# Minibinder variants against a gammaproteobacterial 2-hydroxyacid dehydrogenase

Target, a D-isomer specific 2-hydroxyacid dehydrogenase catalytic domain-containing protein: MAKTSLDKSKIKILLLEGVHQSAVDNFHNAGYENIEHLPTSLDEDALIEKIRDVHFIGIRSRTQLTERVFEAAEKLVGVGCFCIGTNQVDLTAALTRGIAVFNAPYSNTRSVAELVLAEAIMLLRGIPEKNARAHQGVG

Starting binder, 76 residues: DEYPFIPLNVNKDDDGREPKAPLSIDDSKVVVYTDDSLSDEDIEAAIRVAKRIARFRGYKTIEAVDPDGNVRELPA

Structure prediction before any mutation:
Amino acid sequence: MAKTSLDKSKIKILLLEGVHQSAVDNFHNAGYENIEHLPTSLDEDALIEKIRDVHFIGIRSRTQLTERVFEAAEKLVGVGCFCIGTNQVDLTAALTRGIAVFNAPYSNTRSVAELVLAEAIMLLRGIPEKNARAHQGVG
Amino acid sequence: DEYPFIPLNVNKDDDGREPKAPLSIDDSKVVVYTDDSLSDEDIEAAIRVAKRIARFRGYKTIEAVDPDGNVRELPA
């Protein structure tokens, strides 16, 4: 089953600011195991050190994603804002680098997290196979 | 019927969920679907996102498809 060019175990996910445990559970249920789940925000220098290997980062309103952070984010594919706003994210820096930013602007409830997680999982799934038989699963 | 749909979040105040340039991601390619409502800036951002996803997955190219169904193949 897990015959892909990028093993899910190598996908690194960083969740900050005490993003609800259901986010961790959802990523686990989708087969992603390499999750760092922290209760706090991180400052810019700490982020730069941690984000180099990260493919997806989940934040709330306190962590600031600046251009310096995005410059270091060599593997980052997506950002999930587990809140309505994205004012804490330098959207220009993200989009100039092709990094997708998700939020849930319609809801102040648990459904915010569920929407962001669904988008993140869709972004990360569909790991490429080496030949045209990728849709048929592993050989 | 299972296209991964990833909204571009460039207009978060109005419609963080409404697709600006929906992306389709499968085992072989990333496709950007554009329409007349998208600014050139939004289209460029969608293409950059598609290219980064394609490089992440090891794909060499992406496709941009306009509302008439015309396909442009671009390097990742």
């Amino acid at each position: 089953m897990a015959k892909t060019s990028l093993d899910k175990s190598k996908i690194k996910i960083l969740l900050l600011e005490g993003v609800h445990q259901s986010a961790v559970d959802n990523f686990h249920n989708a087969g992603y195991e390499n999750i760092e789940h922290l209760p706090t925000s991180l400052d810019e220098d700490a982020l730069i050190e941690k984000i180099r290997d990260v493919h997806f980062i989940g934040i709330r309103s306190r962590t600031q994603l600046t251009e310096r952070v995005f410059e270091a984010a060599e593997k980052l594919v997506g950002v999930g804002c587990f809140c309505i706003g994205t004012n804490q994210v330098d959207l220009t820096a993200a989009l100039t680098r092709g990094i997708a930013v998700f939020n849930a602007p319609y809801s102040n409830t648990r459904s915010v997290a569920e929407l962001v997680l669904a988008e993140a999982i869709m972004l990360l799934r569909g790991i490429p196979e080496k030949n045209a038989r990728a849709h048929q699963g592993v050989g | 019927d299972e296209y991964p749909f990833i909204p571009l979040n460039v207009n978060k105040d109005d419609d963080g969920r409404e697709p600006k340039a929906p992306l389709s991601i499968d085992d072989s390619k990333v496709v950007v679907y554009t329409d007349d409502s998208l600014s050139d800036e939004d289209i460029e951002a969608a293409i950059r996102v598609a290219k980064r996803i394609a490089r992440f997955r090891g794909y060499k190219t992406i496709e941009a498809v306009d509302p008439d169904g015309n396909v442009r193949e671009l390097p990742a």

The site combined hydrophobic side chains with exposed backbone. The binder's first strand lay against target E119, L123 and N103, while its helix reached target residues 73–77, 95–99 and 123–126. All structures and binding effects here were computed, and none was measured in a laboratory. Swaps are in the binder, and target residues are labelled as such.

Variant 1. R17L changed a loop residue with no lasting target contact, and R48K changed a helix arginine that hydrogen-bonded to the backbone of target L95 and T96. The pair was predicted to disfavor binding, and the complex could not be modelled reliably. Lysine keeps the charge but may not reproduce arginine's spread of hydrogen bonds.

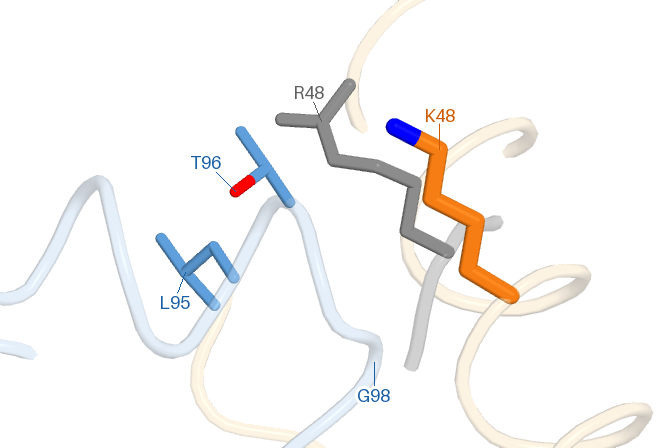
R48K with target L95, T96 and G98, showing the old side chain in gray, the new one in orange and the target in blue. In every panel, a dashed line is a polar contact in that particular model; the text follows the consensus of the predictions, so the two can differ.

Variant 2. P7I replaced a first-strand proline resting against target E119, and D27L replaced a loop aspartate with no regular partner. For this binder, the swaps were expected to hinder binding. No dependable placement emerged, so contacts could not explain the result.

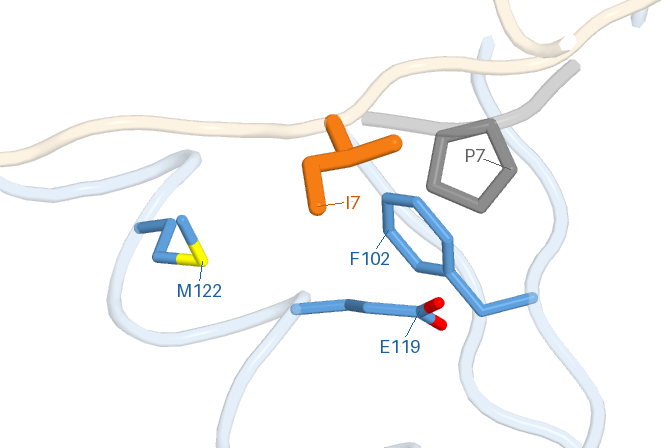
P7I laid onto the earlier pose, with target F102, E119 and M122.

Variant 3. K12S shortened a loop lysine that grazed target T86, L91 and N103, while V49N changed a helix valine lying against target G98. The computed verdict was detrimental, and the binding position was uncertain. A polar amide may suit the close approach to glycine less well than a hydrophobic group.

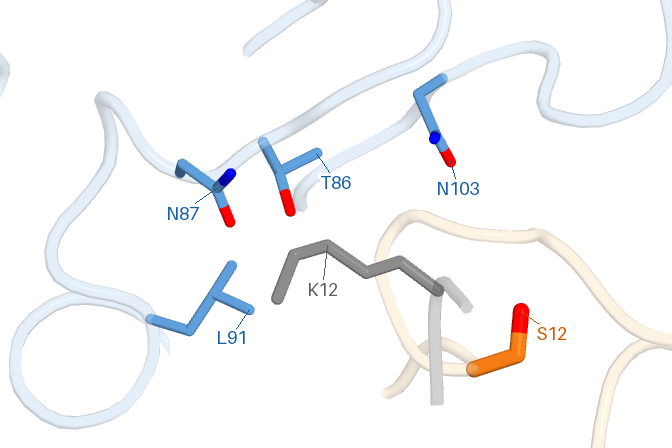
K12S laid onto the earlier pose, with target T86, N87, L91 and N103.

Variant 4. L8V in the first strand and D68K in a loop both replaced residues without persistent target contacts. They were predicted to favor binding strongly, and this became the running best. The binder repositioned: V8 and V49 met target A100, N9 paired backbone to backbone with target V101, and K20 hydrogen-bonded to target N103. Valine's preference for strands may have helped, though K68, still without a partner, could also have contributed.

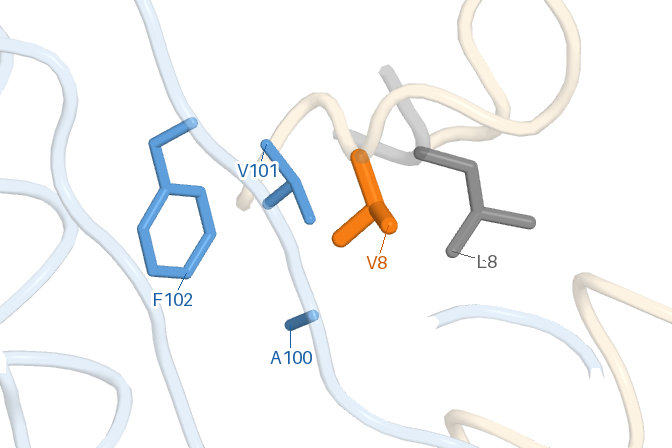
L8V with target A100, V101 and F102.

Variant 5. E18D shortened a loop glutamate hydrogen-bonded to target N103, and I53L reshaped a helix residue touching target L123. The swaps were expected to hinder binding severely. L53 kept its contact, but D18 lost its bond, perhaps through shorter reach. As the binder moved, I6 left target F102 and M122, and N9 lost its backbone pairing.

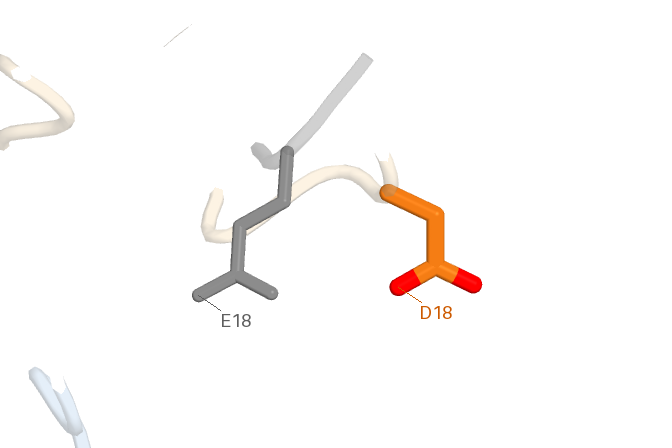
E18D, with the old binder laid onto the new pose and no target residue near enough to draw.

Variant 6. N9S shortened a strand residue that touched target L91 and hydrogen-bonded to target V101 and N103. D27K reversed the charge of a residue then salt-bridged to target R133. The modelled effect on binding was detrimental. S9 only brushed target L95, K27 found no partner, and V8 left target A100. Either set of lost polar contacts could account for the decline.

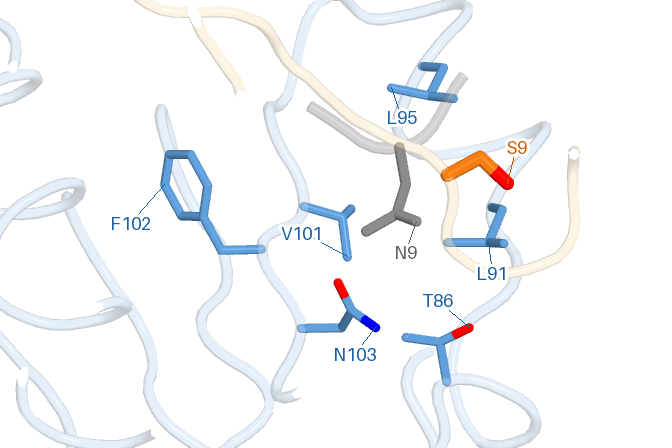
N9S with target T86, L91, L95, V101, F102 and N103.

Variant 7. K12F replaced a lysine now hydrogen-bonded to target N87. R52V replaced a helix arginine that bonded to the backbone of target E74, L76 and R97 and lay across target G98 and I99. The pair was predicted to disfavor binding strongly, and no trustworthy complex resulted. Neither new side chain can donate hydrogen bonds, and losing the arginine's network was plausibly the larger cost.

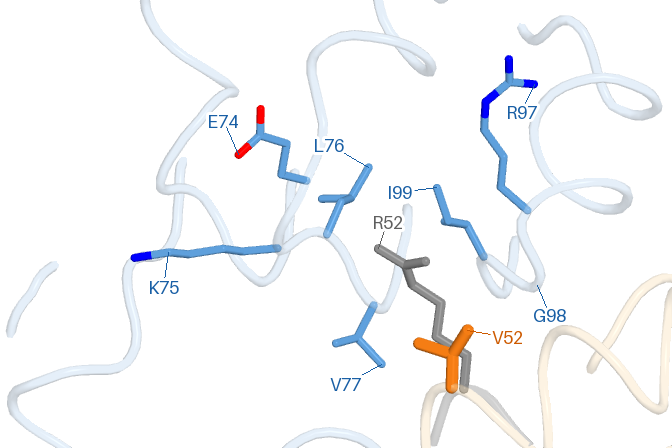
R52V laid onto the earlier pose, with target E74–V77 and R97–I99.

Variant 8. V49I enlarged a helix residue touching target G98 and A100. R57H replaced a helix arginine bonded to the backbone of target M122, L123 and R125. These swaps were expected to help binding and joined the running best. I49 stayed against target G98, while H57 kept the bond to target L123 and contact with target R125. In the adjusted pose, I25 reached target G126 and R52 bonded to target A73. The contact of V8 with target A100 and the backbone pairing of N9 disappeared, so neither seemed essential.

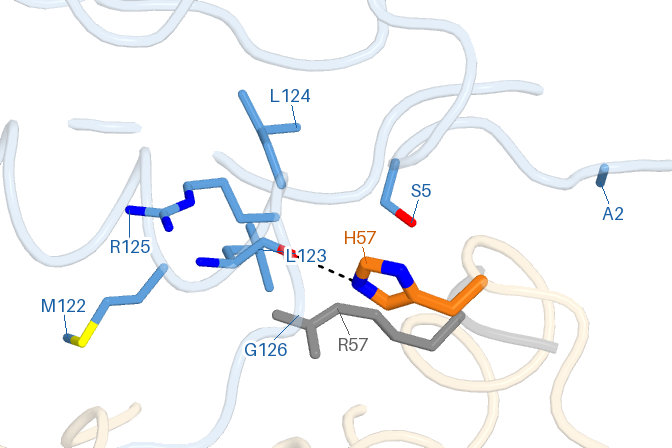
R57H with target A2, S5 and M122–G126.

Variant 9. P4H changed a loop proline with no regular partner, and H57W enlarged the histidine beside target L123 and R125. The computed verdict was strongly detrimental. H4 grazed target M122, and W57 kept the backbone bond while spreading across target L123–R125. However, I6 lost target F102, M122 and L123, with F5 taking over F102 and M122. The bulky indole may have pushed the binder out of its better seating.

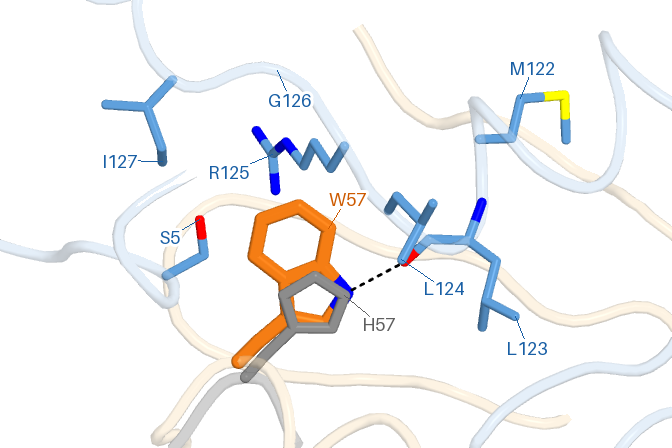
H57W with target S5 and M122–I127.

Variant 10. P4Y replaced the same proline, and N9I replaced the asparagine bonded to the backbone of target V101. Together they were predicted to disfavor binding strongly. Y4 found no partner, I9 leaned on target F102, and I25 came away from target L123 and G126. Hydrophobic contact may have been a poor substitute for the asparagine's amide, or losing the rigid proline may have mattered, as possibly in variant 9.

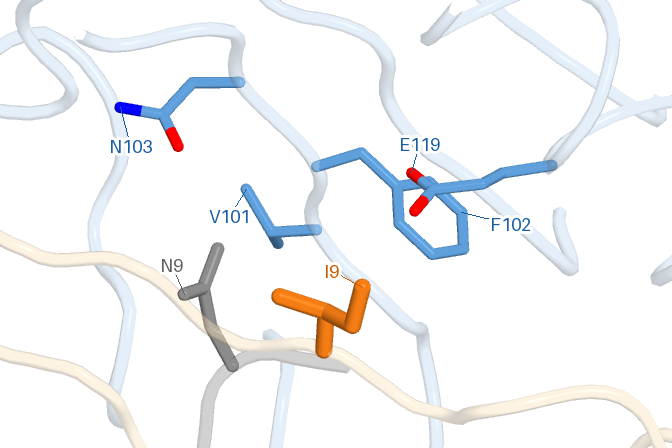
N9I with target V101, F102, N103 and E119.

Variant 11. D1S changed the unengaged first residue, and F5V shrank a loop residue that only brushed target M122. The swaps were expected to be binding-neutral and were not kept. Neither new residue held a contact, suggesting that these side chains contributed little.

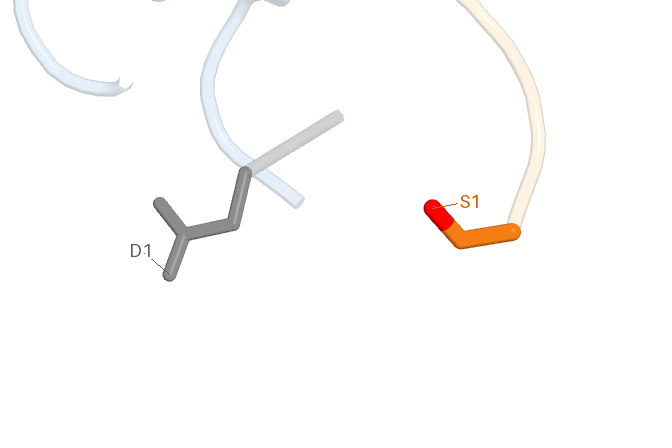
D1S, with the old binder laid onto the new pose and no target residue near enough to draw.

Variant 12. K12Q changed a lysine that now skimmed target L91, T92 and L95. R52L removed the arginine bonded to the backbone of target A73, E74, L76 and R97. The modelled effect on binding was severely detrimental, with no credible placement. Leucine offers hydrophobic bulk but cannot donate to backbone carbonyls, which again pointed to position 52.

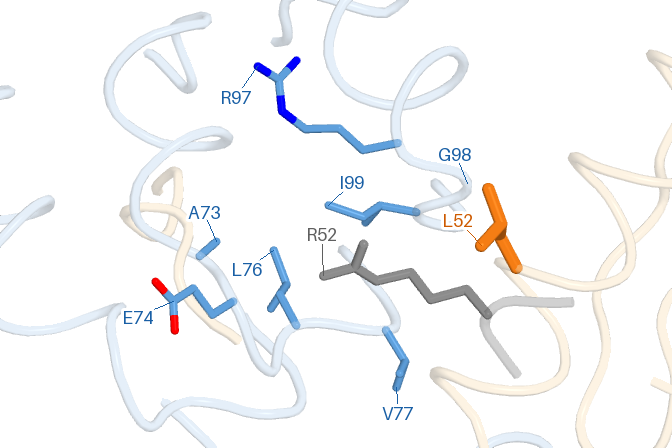
R52L laid onto the earlier pose, with target A73, E74, L76, V77 and R97–I99.

Variant 13. Y3F removed a hydroxyl from a loop residue without a lasting contact, and E18R reversed the charge of a glutamate that now only grazed target Y106. The predicted influence on binding was neutral, and the running best stood. Neither replacement engaged the target, so glutamate at position 18 appeared dispensable in this pose.

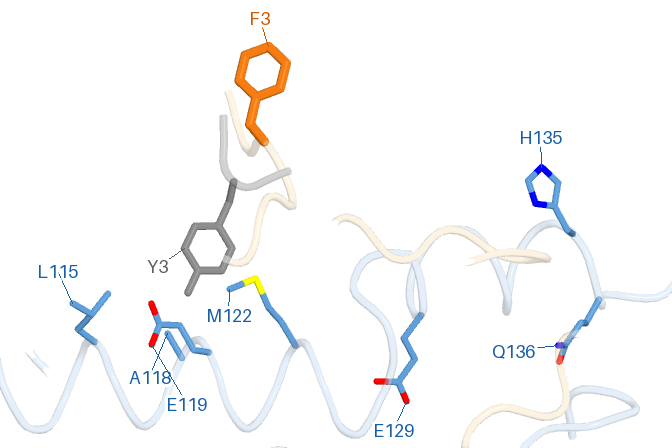
Y3F with target L115, A118, E119, M122, E129, H135 and Q136.

Variant 14. D26Y and D27A replaced neighboring loop aspartates, neither with a persistent partner at this stage. They were expected to hinder binding greatly. Y26 stayed unengaged, A27 brushed target I127, and I6 lost target L123 as the binder moved. The contacts explained little of so large a drop, though the aspartates may have shaped their loop.

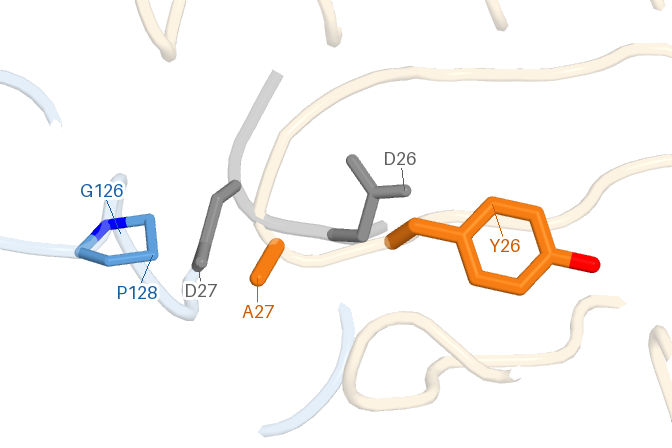
D26Y and D27A with target G126 and P128.

Variant 15. I25W enlarged a second-strand residue touching target L123 and G126. F56V shrank a helix residue nestled among target I11, H55, V77 and L124. The computed verdict was strongly detrimental. W25 lay along target L124–G126, V56 reached only target K75 and V77, and I6 lost its hydrophobic partners. Crowding at one position and underfilling at the other may both have unseated the binder.

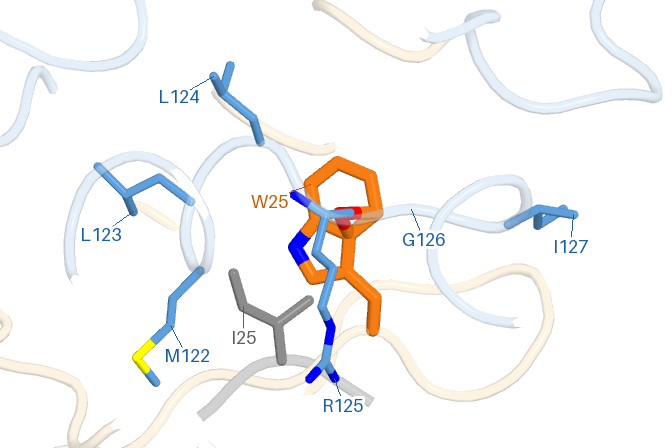
I25W with target M122–I127.

Variant 16. N11G removed a loop side chain that grazed target L95, and D42Q neutralized a helix residue with no regular contact. The pair was predicted to favor binding and became the running best. G11 skimmed target L91 and L95, while Q42 remained unengaged. Nearby, N9 gained target L91, I49 gained target L95, and E18 hydrogen-bonded to target T86. Glycine may have let the loop settle closer, though its effect was not isolated.

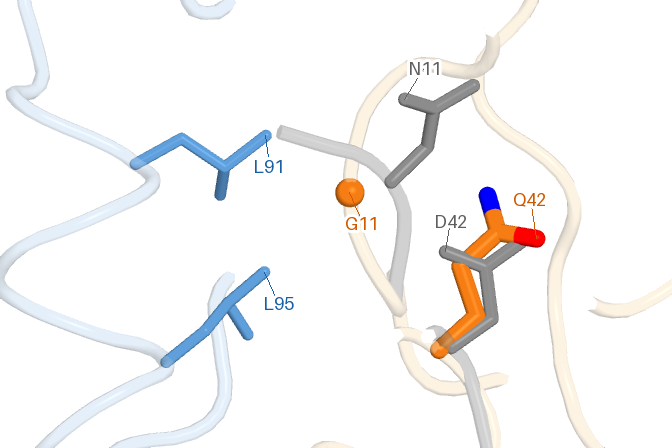
N11G and D42Q, with target L91 and L95.

Variant 17. R52E reversed the charge of the arginine bonded to the target's backbone, and F56I replaced the ring touching target L6, I11, H55, V77 and L124. The swaps were expected to hinder binding severely, and the binder could not be placed with any certainty. Glutamate would tend to repel backbone carbonyls, and isoleucine probably could not fill the ring's space.

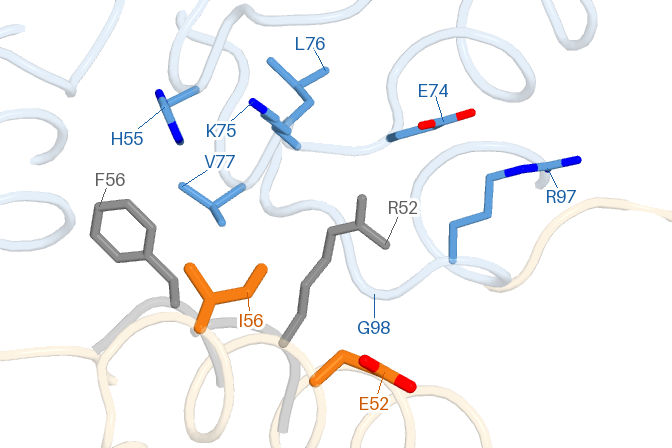
R52E and F56I laid onto the earlier pose, with target H55, E74–V77, R97 and G98.

The best design overall was variant 16, carrying L8V, N11G, D42Q, V49I, R57H and D68K. Its modelled interface was confident, and its predicted binding was far better than the start's.

Final binder: DEYPFIPVNVGKDDDGREPKAPLSIDDSKVVVYTDDSLSDEQIEAAIRIAKRIARFHGYKTIEAVDPKGNVRELPA

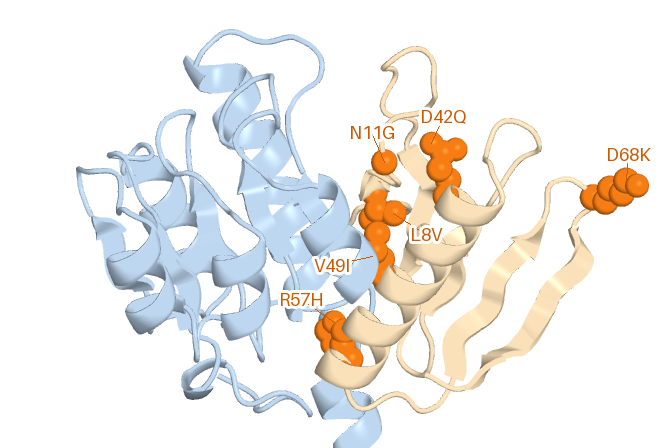
The final complex, with the target in pale blue, the binder in pale orange and changed side chains as orange spheres.

The predictions favored a binder that offered hydrogen-bond donors to the target's exposed backbone: arginine at 52 for the target's 73–76 loop and R97, arginine at 48 for target L95 and T96, and histidine at 57 for target L123. They favored phenylalanine at 56 among target L6, I11, H55, V77 and L124, and isoleucine at 49 against target L95 and G98. Isoleucines at 6, 25 and 53 gathered around target L123, and several of the largest predicted declines coincided with I6 losing contact there. Valine at 8, asparagine at 9 and glycine at 11 suited the first strand and its loop.

Because swaps came in pairs, individual effects remained inferences. The predictions argued against replacing R52, shrinking F56, placing tryptophan at 25 or 57, making 49 polar, or disturbing P4 and the aspartates at 26 and 27.